This site asks a binder to solve two problems at once. Its centre is a run of greasy strand residues that wants to be buried under apolar side chains. Around that run lie exposed backbone and polar or charged groups, acidic and basic, which penalise a binder that covers them without offering them a partner. The target is a bacterial Rieske domain-containing protein; Rieske domains typically hold an iron-sulfur cluster through two cysteines and two histidines. The binder is an antibody Fv, its heavy chain called HC and its light chain LC. Every structure and every verdict on binding here is computed, and nothing has been measured at the bench.

Target sequence: MAEWKIIADECDLIEGNPVEVIINNKIILLIKTHSLVLGFEGLCPHQKARLVLGTFDGEWLHCPQHQAKFRLSDGLCGPGWVLPSLKKYQTKVDNGKVLILFDN

Starting design: VH: QVQLPESGPRLVKPSETLSLTCSVSGESITNDDQYWTWIRQHPGKGLEWIGNIHYTGSTNYSPSLKTRLTISIDTSKNQFYLRLNSATAADTAVYYCARLQFIESDSFVGGFGLDVWGQGTTVTVSS VL: DIVMTQSPLSLPVTPGEPASISCRSSQSLNPNVRIIWLDWYLQKPGQSPQLLIYLLSDRFSGVPDRFSGSGSGTYFTLKISRVEAEDVGVYYCMQQSQLPFTFGQGTKVEIK

Backbone model:
């Protein structure tokens, strides 16, 4: 059953500066952009690269090991690669806490 | 309680392959939040990161070694391996295996650190 | 590759006094000063390295509070507020901001 879980304090998130958090043994990438907090699986589906070590150009998250990129709006892999979409989680901010909807 | 003993030949001839094993005890190596790492230390010098491997087989290599380097993993034996081809005297060093582990902080946001190290094994490349 | 440069390379200390080790990166490790992927390790004589500090300033479990890390941009500092005899060894900074991960060349701390 999916449930909302607190995973970070909002004050730890700075615009354009991704962080890693862990929940149920899964690494989650959190990124704040345009005053929204976005959450994704933190390891690239291709080679399990830590996406926090990649670059972010405002719309796309670039994998640090290769040229693959993932769109922040929906996790879709960009052109030139045949990779699964990056899993995107529902997130919200409540009372200064970041919550993620997590389906164990 | 987690231990990472390194093993393998202590003397390697030039042009031959340097091969080491890290045996992980006290936990399974099949965790997403861990990268299994090789690091070396040349005589009288500092530490050099060689590369790491995720339990899925995915690797990252130091660019300076990449053309000679293979890191591999056998989850059924709970071991990971270093293979460095075409050894030269410059490869003489103490070799460490280490665990890059996600570590939580008081603020939920965490980070990775090399929190467990093996004892190190000296490899000499010499005629 | 990001080059990490430590200063001083040798640091004679008197027990009970403070000590400070600096580490400089060849480029900014993170333009955001809050989250910086920089670690500190200590290699005591005859031992393997051990983790002291991760994420710039977080002490690893069991590390005494006399150790503190700080910094921003390209300049980072490990401070020991009151050096003890067991603090001797070689201290290394390491960046994890970008592959390949790189260590500083080390700072040897020894009793005067």
């Amino acid at each position: 059953m999916a449930e909302w879980k607190i995973i970070a304090d909002e004050c730890d998130l700075i615009e354009g500066n991704p962080v890693e958090v862990i929940i149920n043994n899964k690494i989650i990438l959190l990124i704040k952009t345009h005053s929204l907090v976005l959450g994704f699986e933190g390891l690239c589906p291709h080679q399990k690269a830590r996406l926090v070590l990649g670059t972010f150009d405002g719309e796309w998250l670039h994998c640090p090991q290769h040229q693959a990129k993932f769109r922040l709006s929906d996790g879709l892999c960009g052109p030139g690669w045949v990779l699964p979409s990056l899993k995107k989680y529902q997130t919200k901010v409540d009372n200064g806490k970041v919550l993620i909807l997590f389906d164990n | 309680q987690v231990q990472l003993p390194e093993s393998g030949p202590r003397l390697v001839k030039p042009s031959e392959t340097l091969s080491l094993t890290c045996s992980v005890s006290g936990e399974s190596i099949t965790n997403d939040d861990q990268y299994w790492t090789w690091i070396r230390q040349h005589p009288g010098k500092g530490l050099e990161w060689i590369g790491n491997i995720h339990y899925t087989g995915s690797t990252n290599y130091s660019p300076s070694l990449k053309t000679r380097l293979t890191i591999s993993i056998d989850t059924s034996k709970n071991q990971f391996y270093l293979r460095l081809n075409s050894a030269t005297a410059a490869d003489t060093a103490v070799y460490y295996c280490a665990r890059l582990q996600f570590i939580e902080s008081d603020s939920f946001v965490g980070g990775f650190g090399l929190d467990v190290w093996g004892q190190g094994t000296t490899v000499t490349v010499s005629s | 590759d990001i080059v990490m440069t430590q200063s001083p390379l040798s640091l004679p200390v008197t027990p009970g006094e403070p000590a400070s080790i600096s580490c400089r990166s060849s480029q900014s490790l993170n333009p955001n000063v809050r989250i910086i992927w920089l670690d500190w390790y200590l290699q005591k004589p005859g031992q393997s390295p051990q983790l002291l500090i991760y994420l710039l300033s977080d002490r690893f479990s069991g590390v005494p509070d006399r150790f503190s890390g700080s910094g921003s941009g390209t300049y980072f500092t490990l401070k020991i507020s009151r050096v003890e005899a067991e603090d001797v060894g070689v201290y290394y900074c390491m960046q994890q901001s970008q592959l390949p991960f790189t260590f500083g060349q080390g700072t040897k701390v020894e009793i005067k």

Numbering runs sequentially along each chain, not by an antibody scheme. Residues marked HC or LC belong to the binder; unmarked ones belong to the target.

In the starting model, HC F102 sits at the heart of the interface, in CDR-H3, against E20, V21, I22 and I27. HC F108 covers I6, I7 and A8, HC V109 meets V19, and HC F112 lies on E20 and R50. CDR-H1 and CDR-H2 handle the loop around Q47, K48 and R50. The light chain works the other side, with LC R34 in a salt bridge to D12, LC W37 on V52 and LC F101 on L53. This design is the first incumbent.

## HC F102L + LC N32Y

The first mutant trims the central CDR-H3 phenylalanine to leucine and enlarges an asparagine in CDR-L1. HC F102 packs against E20, V21, I22 and I27, while LC N32 rests on I14 and N17.

What happens to predicted binding with HC F102L + LC N32Y is that it goes down, by a large margin, so the incumbent stays. The model no longer places the binder reliably, and no new contacts can be read. Leucine has no aromatic ring to spread over the strand residues, which may be part of the problem, but the light-chain swap could contribute too.

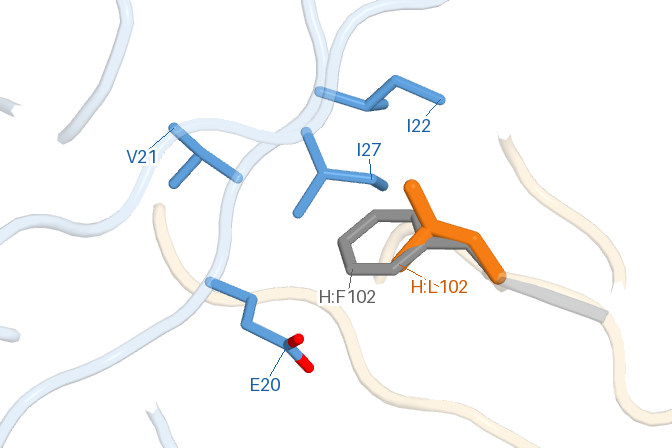
HC F102L, with the variant laid onto the earlier design's pose: old side chain gray, new one orange, and target residues E20, V21, I22 and I27 blue. Throughout, dashed lines are the polar contacts of just the one model drawn; the text goes by what most predictions agree on, which may be fewer bonds.

## HC L100Y + HC F108P

Both swaps fall in CDR-H3. HC L100 makes only marginal contact with R50 and becomes tyrosine; HC F108, which covers I6, I7 and A8, becomes proline.

Under HC L100Y + HC F108P, binding to the target is predicted to be much worse, and the incumbent is kept. Again the modelled complex is too uncertain to yield contacts. Proline restricts the backbone as well as removing the phenyl ring, so it may disturb the loop, though the pair cannot be separated.

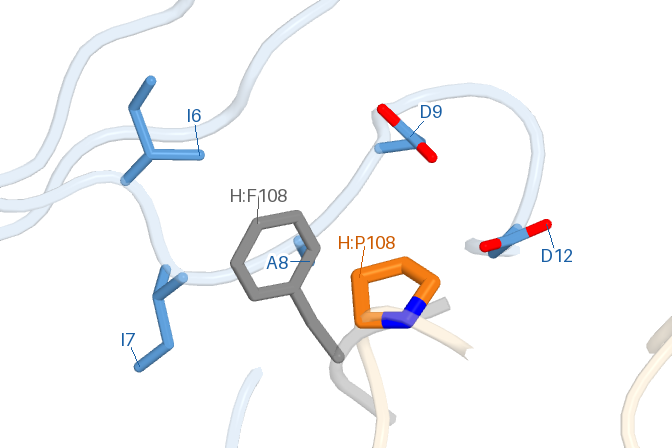
HC F108P, shown with target residues I6, I7, A8, D9 and D12.

## HC Y35W + LC W37M

This mutant changes one aromatic residue in each chain. HC Y35, in CDR-H1, hydrogen-bonds through its side chain to the backbone of K48 and packs on R50. LC W37, in CDR-L1, lies against V52.

What HC Y35W + LC W37M does to predicted binding is leave it about as it was; the swaps are not carried forward. HC W35 gives up the bond to K48 but packs on L43 and R50, and LC M37 touches V52 and L53. Elsewhere, HC D32 gains a salt bridge with K26 and HC F112 reaches I27. Perhaps the added apolar contact offsets the lost hydrogen bond.

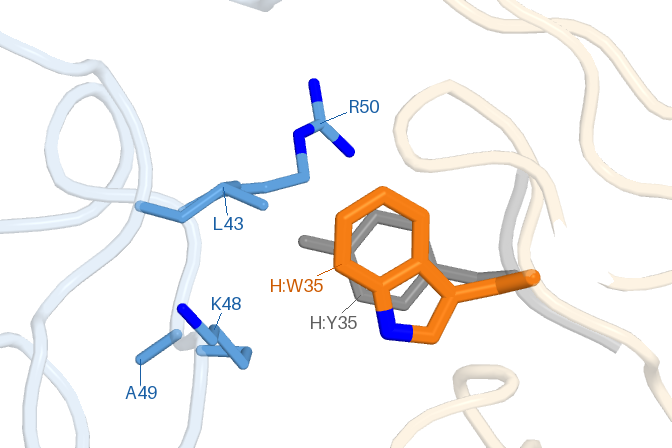
HC Y35W, shown with target residues L43, K48, A49 and R50.

## HC S58Y + LC Q96M

HC S58, in CDR-H2, is a small residue whose side chain hydrogen-bonds to the backbone of Q47 while packing on that same residue. LC Q96, in CDR-L3, hydrogen-bonds to R50. The mutant puts tyrosine at the first position and methionine at the second.

In silico, HC S58Y + LC Q96M should lower affinity for the target substantially, so the incumbent holds. No trustworthy arrangement emerges from which to read new contacts. Tyrosine may be too bulky beside Q47, and methionine cannot replace glutamine's hydrogen bond; either could matter.

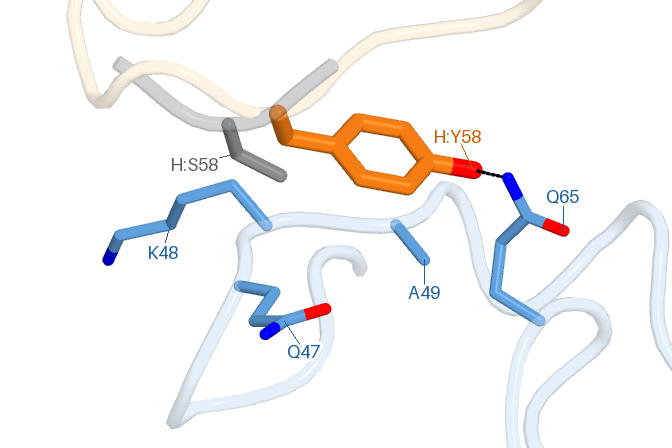
HC S58Y, shown with target residues Q47, K48, A49 and Q65.

## HC S58Y

Here the same heavy-chain swap is made alone, with LC Q96 left in place. The serine being replaced still has its bond to the backbone of Q47.

What happens to predicted binding with HC S58Y is that it goes down, again by a large margin, and the incumbent is unchanged. The interface is once more poorly defined. This swap is therefore enough to spoil the prediction without any change at LC Q96. Since tyrosine also carries a hydroxyl, its extra size is the likelier culprit.

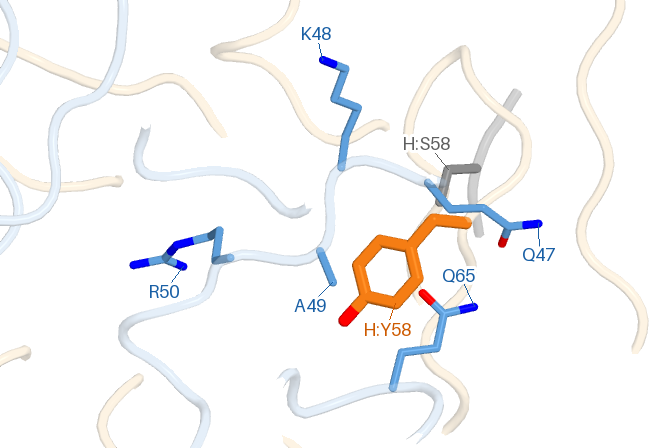
HC S58Y made alone, shown with target residues Q47, K48, A49, R50 and Q65.

## HC F108K + LC N32Q

Two positions return with different replacements. HC F108 still covers I6, I7 and A8, and now becomes lysine. LC N32 still rests on I14 and N17, and becomes glutamine, one carbon longer.

Under HC F108K + LC N32Q, binding to the target is predicted to be better, and this mutant becomes the incumbent. Yet the listed contacts shrink: HC K108 keeps only A8, and LC Q32 holds nothing steadily, while HC F112 gains I27. The contacts do not explain the gain. One possibility is that lysine suits a partly exposed edge better than phenylalanine does, but the swaps were tested together.

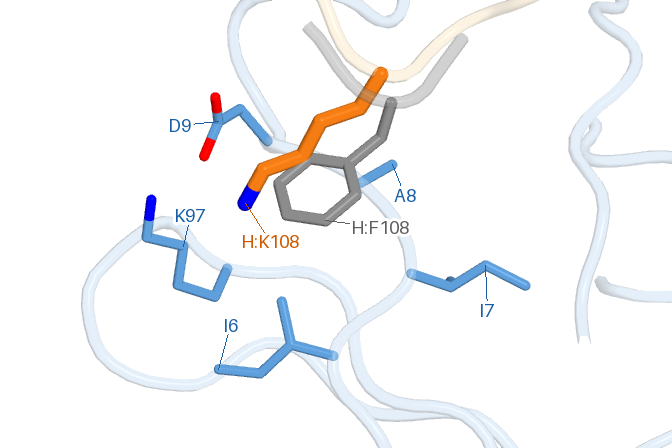
HC F108K, shown with target residues I6, I7, A8, D9 and K97.

## HC F102L + HC G110Y

The central phenylalanine, HC F102, is again cut to leucine, from the same packing on E20, V21, I22 and I27. With it, HC G110 becomes tyrosine; this glycine pairs with E20 backbone to backbone.

What HC F102L + HC G110Y does to predicted binding is weaken it greatly, so the incumbent stays. The new side chains cannot be placed with any certainty. A large side chain at HC G110 may crowd the close backbone pairing, and the lost ring at HC F102 may hurt as well.

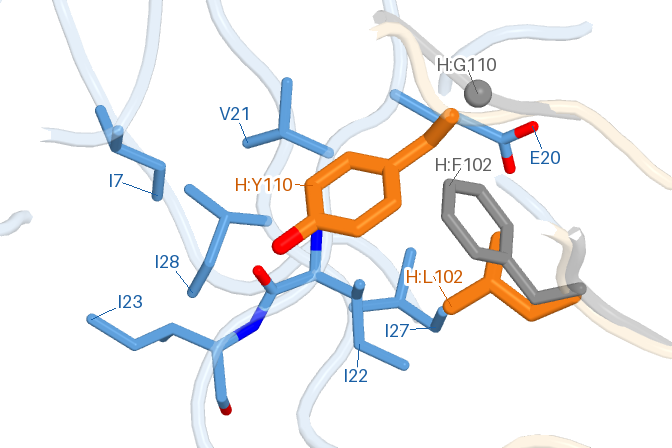
HC F102L and HC G110Y, with the variant laid onto the earlier design's pose, shown with target residues I7, E20, V21, I22, I23, I27 and I28.

## HC F112W + LC S97R

HC F112, late in CDR-H3, packs on E20, I27 and R50. LC S97, in CDR-L3, only just meets L53. They become tryptophan and arginine.

In silico, HC F112W + LC S97R should raise affinity for the target, and the mutant is the new incumbent. HC W112 keeps all three packing partners and adds a hydrogen bond to E20. LC R97 hydrogen-bonds to the backbone of L53, while LC F101 loses its packing there. Tryptophan combines a broad aromatic face with a polar NH, which fits a spot shared by I27 and E20, though the arginine may deserve some of the credit.

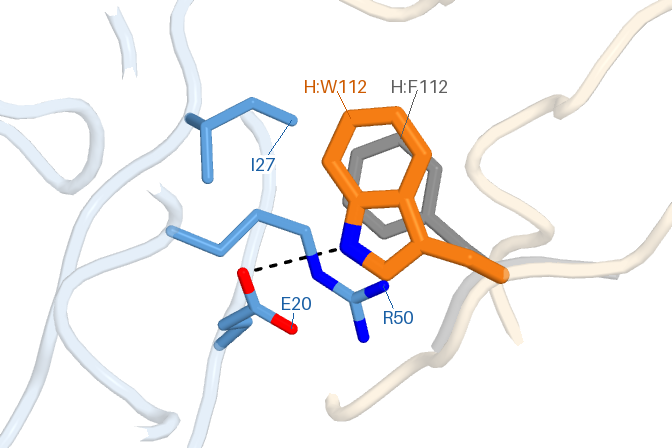
HC F112W, shown with target residues E20, I27 and R50.

## LC W37Y

This single swap exchanges one aromatic residue for a smaller one with a hydroxyl. In the incumbent, LC W37 packs on V52 and L53.

What happens to predicted binding with LC W37Y is that it goes up, and the swap is carried forward. LC Y37 keeps both V52 and L53, while LC Q32 loses a contact with T55. Nothing in that list accounts for the improvement; tyrosine's smaller ring may simply fit more easily.

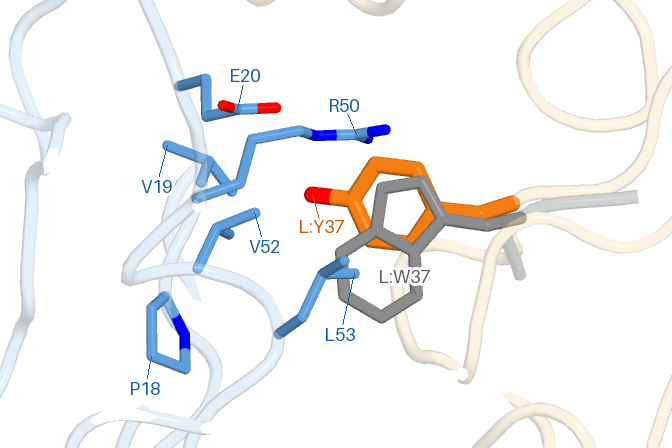
LC W37Y, shown with target residues P18, V19, E20, R50, V52 and L53.

## HC I103L + LC R97L

HC I103, in CDR-H3, has no steady contact with the target. LC R97 hydrogen-bonds through its side chain to the backbone of L53. Both become leucine.

Under HC I103L + LC R97L, binding to the target is predicted to be far worse, leaving the incumbent in place. The pose is too unsure to show what either leucine does. Leucine cannot make arginine's hydrogen bond, a plausible part of the loss, but HC I103L is not ruled out.

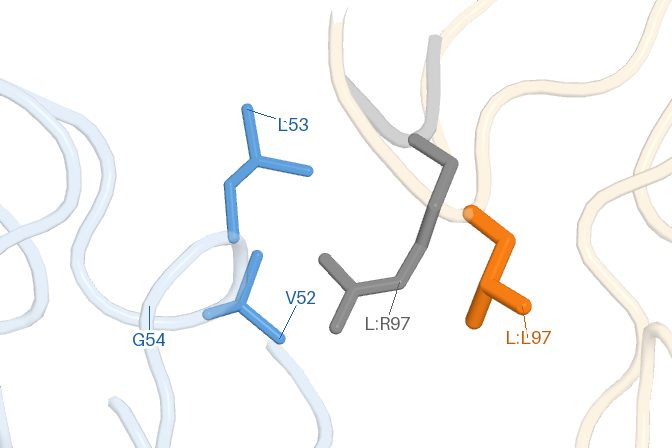
LC R97L, shown with target residues V52, L53 and G54.

## HC D32N + LC R97S

HC D32, in CDR-H1, lies at the fringe of N25, K26 and L43, and becomes asparagine. LC R97, with its bond to the backbone of L53, goes back to the serine of the starting design.

What HC D32N + LC R97S does to predicted binding is weaken it severely; the incumbent survives. No dependable contacts can be listed for the new residues. Asparagine removes a negative charge close to K26, and serine is much shorter than arginine, so either change may cost something.

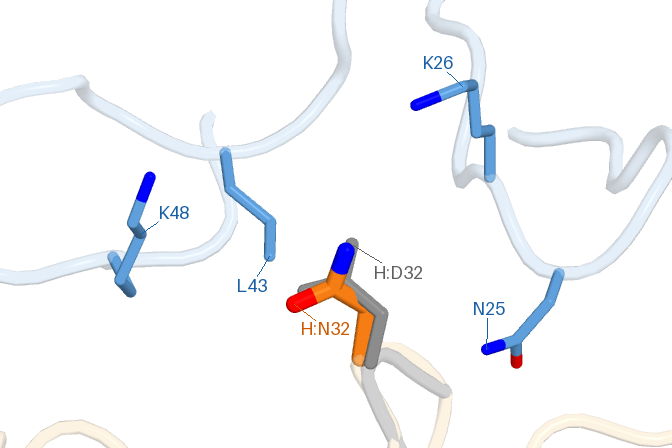
HC D32N, shown with target residues N25, K26, L43 and K48.

## HC Y35I + LC F101L

HC Y35 still bonds to the backbone of K48 and packs on R50. LC F101 now only grazes R50. The mutant replaces these aromatics with isoleucine and leucine.

In silico, HC Y35I + LC F101L should lower affinity for the target by a wide margin, and the incumbent remains. Neither new side chain holds a steady contact, although LC R34 gains a hydrogen bond to the backbone of V52. Isoleucine offers neither a hydroxyl nor a ring, which probably matters more than the slight contact lost at LC F101.

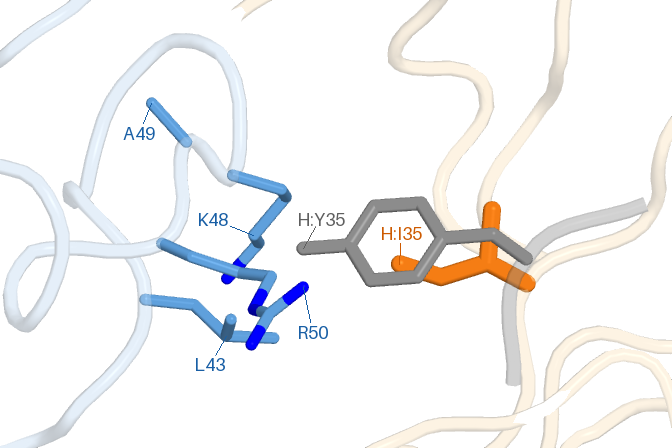
HC Y35I, shown with target residues L43, K48, A49 and R50.

## HC D33V + LC L99I

HC D33, in CDR-H1, is an acid resting on I22. LC L99, in CDR-L3, packs on Q65. They become valine and isoleucine.

What happens to predicted binding with HC D33V + LC L99I is that it stays put, roughly, so the incumbent is retained. HC V33 spreads across I22, N25, K26 and I27, and HC N31 gains a hydrogen bond to N25, while LC I99 hardly reaches Q65. The weaker light-chain contact may cancel the apolar gain.

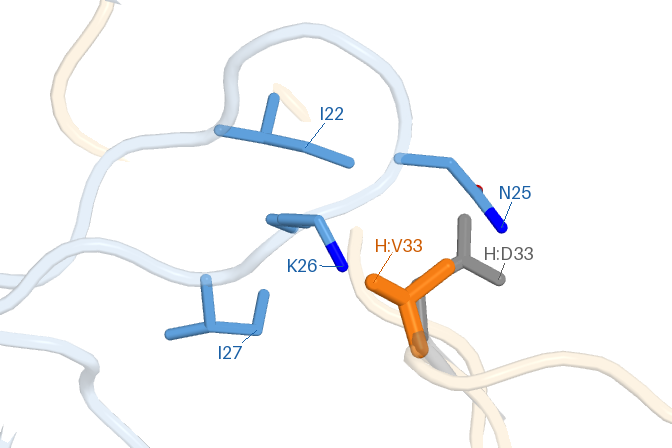
HC D33V, shown with target residues I22, N25, K26 and I27.

## HC V109A

HC V109, in CDR-H3, packs on V19. The last mutant shortens it to alanine and changes nothing else.

Under HC V109A, binding to the target is predicted to be much worse, and the incumbent stands. HC A109 still packs on V19, so the contact list does not explain the size of the drop. Alanine's smaller side chain probably fills less of the space beside V19.

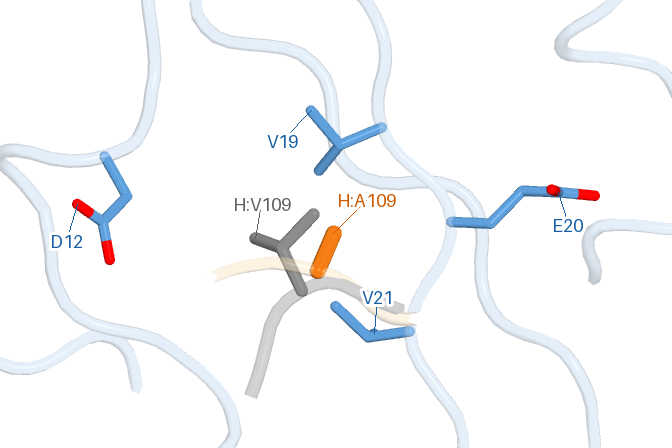
HC V109A, shown with target residues D12, V19, E20 and V21.

## The final design

The best design overall is the one reached with LC W37Y, carrying HC F108K, LC N32Q, HC F112W and LC S97R as well. It is predicted to bind far better than the starting design, through a confidently modelled interface.

Final design: VH: QVQLPESGPRLVKPSETLSLTCSVSGESITNDDQYWTWIRQHPGKGLEWIGNIHYTGSTNYSPSLKTRLTISIDTSKNQFYLRLNSATAADTAVYYCARLQFIESDSKVGGWGLDVWGQGTTVTVSS VL: DIVMTQSPLSLPVTPGEPASISCRSSQSLNPQVRIIYLDWYLQKPGQSPQLLIYLLSDRFSGVPDRFSGSGSGTYFTLKISRVEAEDVGVYYCMQQRQLPFTFGQGTKVEIK

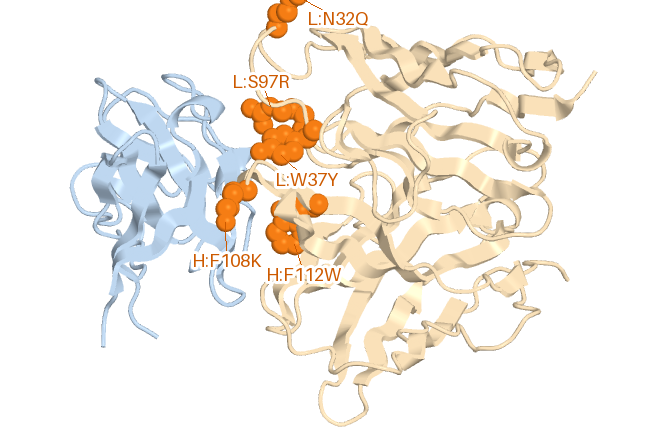
The whole final complex, target pale blue and binder pale orange, with the side chains that differ from the start as orange spheres.

## What this target wants from a binder

The predictions favor a CDR-H3 that buries the strand residues. HC F102 should stay aromatic over E20, V21, I22 and I27; leucine fails there twice, though never alone. HC V109 needs its full size against V19, as the single swap to alanine shows. HC G110 is best left small beside E20, with the caveat that tyrosine was tried only in company. At HC 112, tryptophan suits the mixed surface of E20, I27 and R50, and at HC 108 lysine looks better than phenylalanine, but both gains came in pairs.

Around K48 and Q47, the needs are more polar. HC 58 wants a small side chain, and tyrosine is the clearest thing to avoid. HC 35 seems to want an aromatic: tryptophan roughly holds level, whereas isoleucine accompanies a large loss.

On the light chain, tyrosine at LC 37 is the one isolated gain, set against V52 and L53. Arginine at LC 97 can bond to the backbone of L53, and both mutants that remove it fare badly, each with a second swap that may share the blame. The broader lesson is to match greasy strands with well-sized apolar or aromatic groups, give the polar rim partners, and avoid adding bulk where the chains already sit close.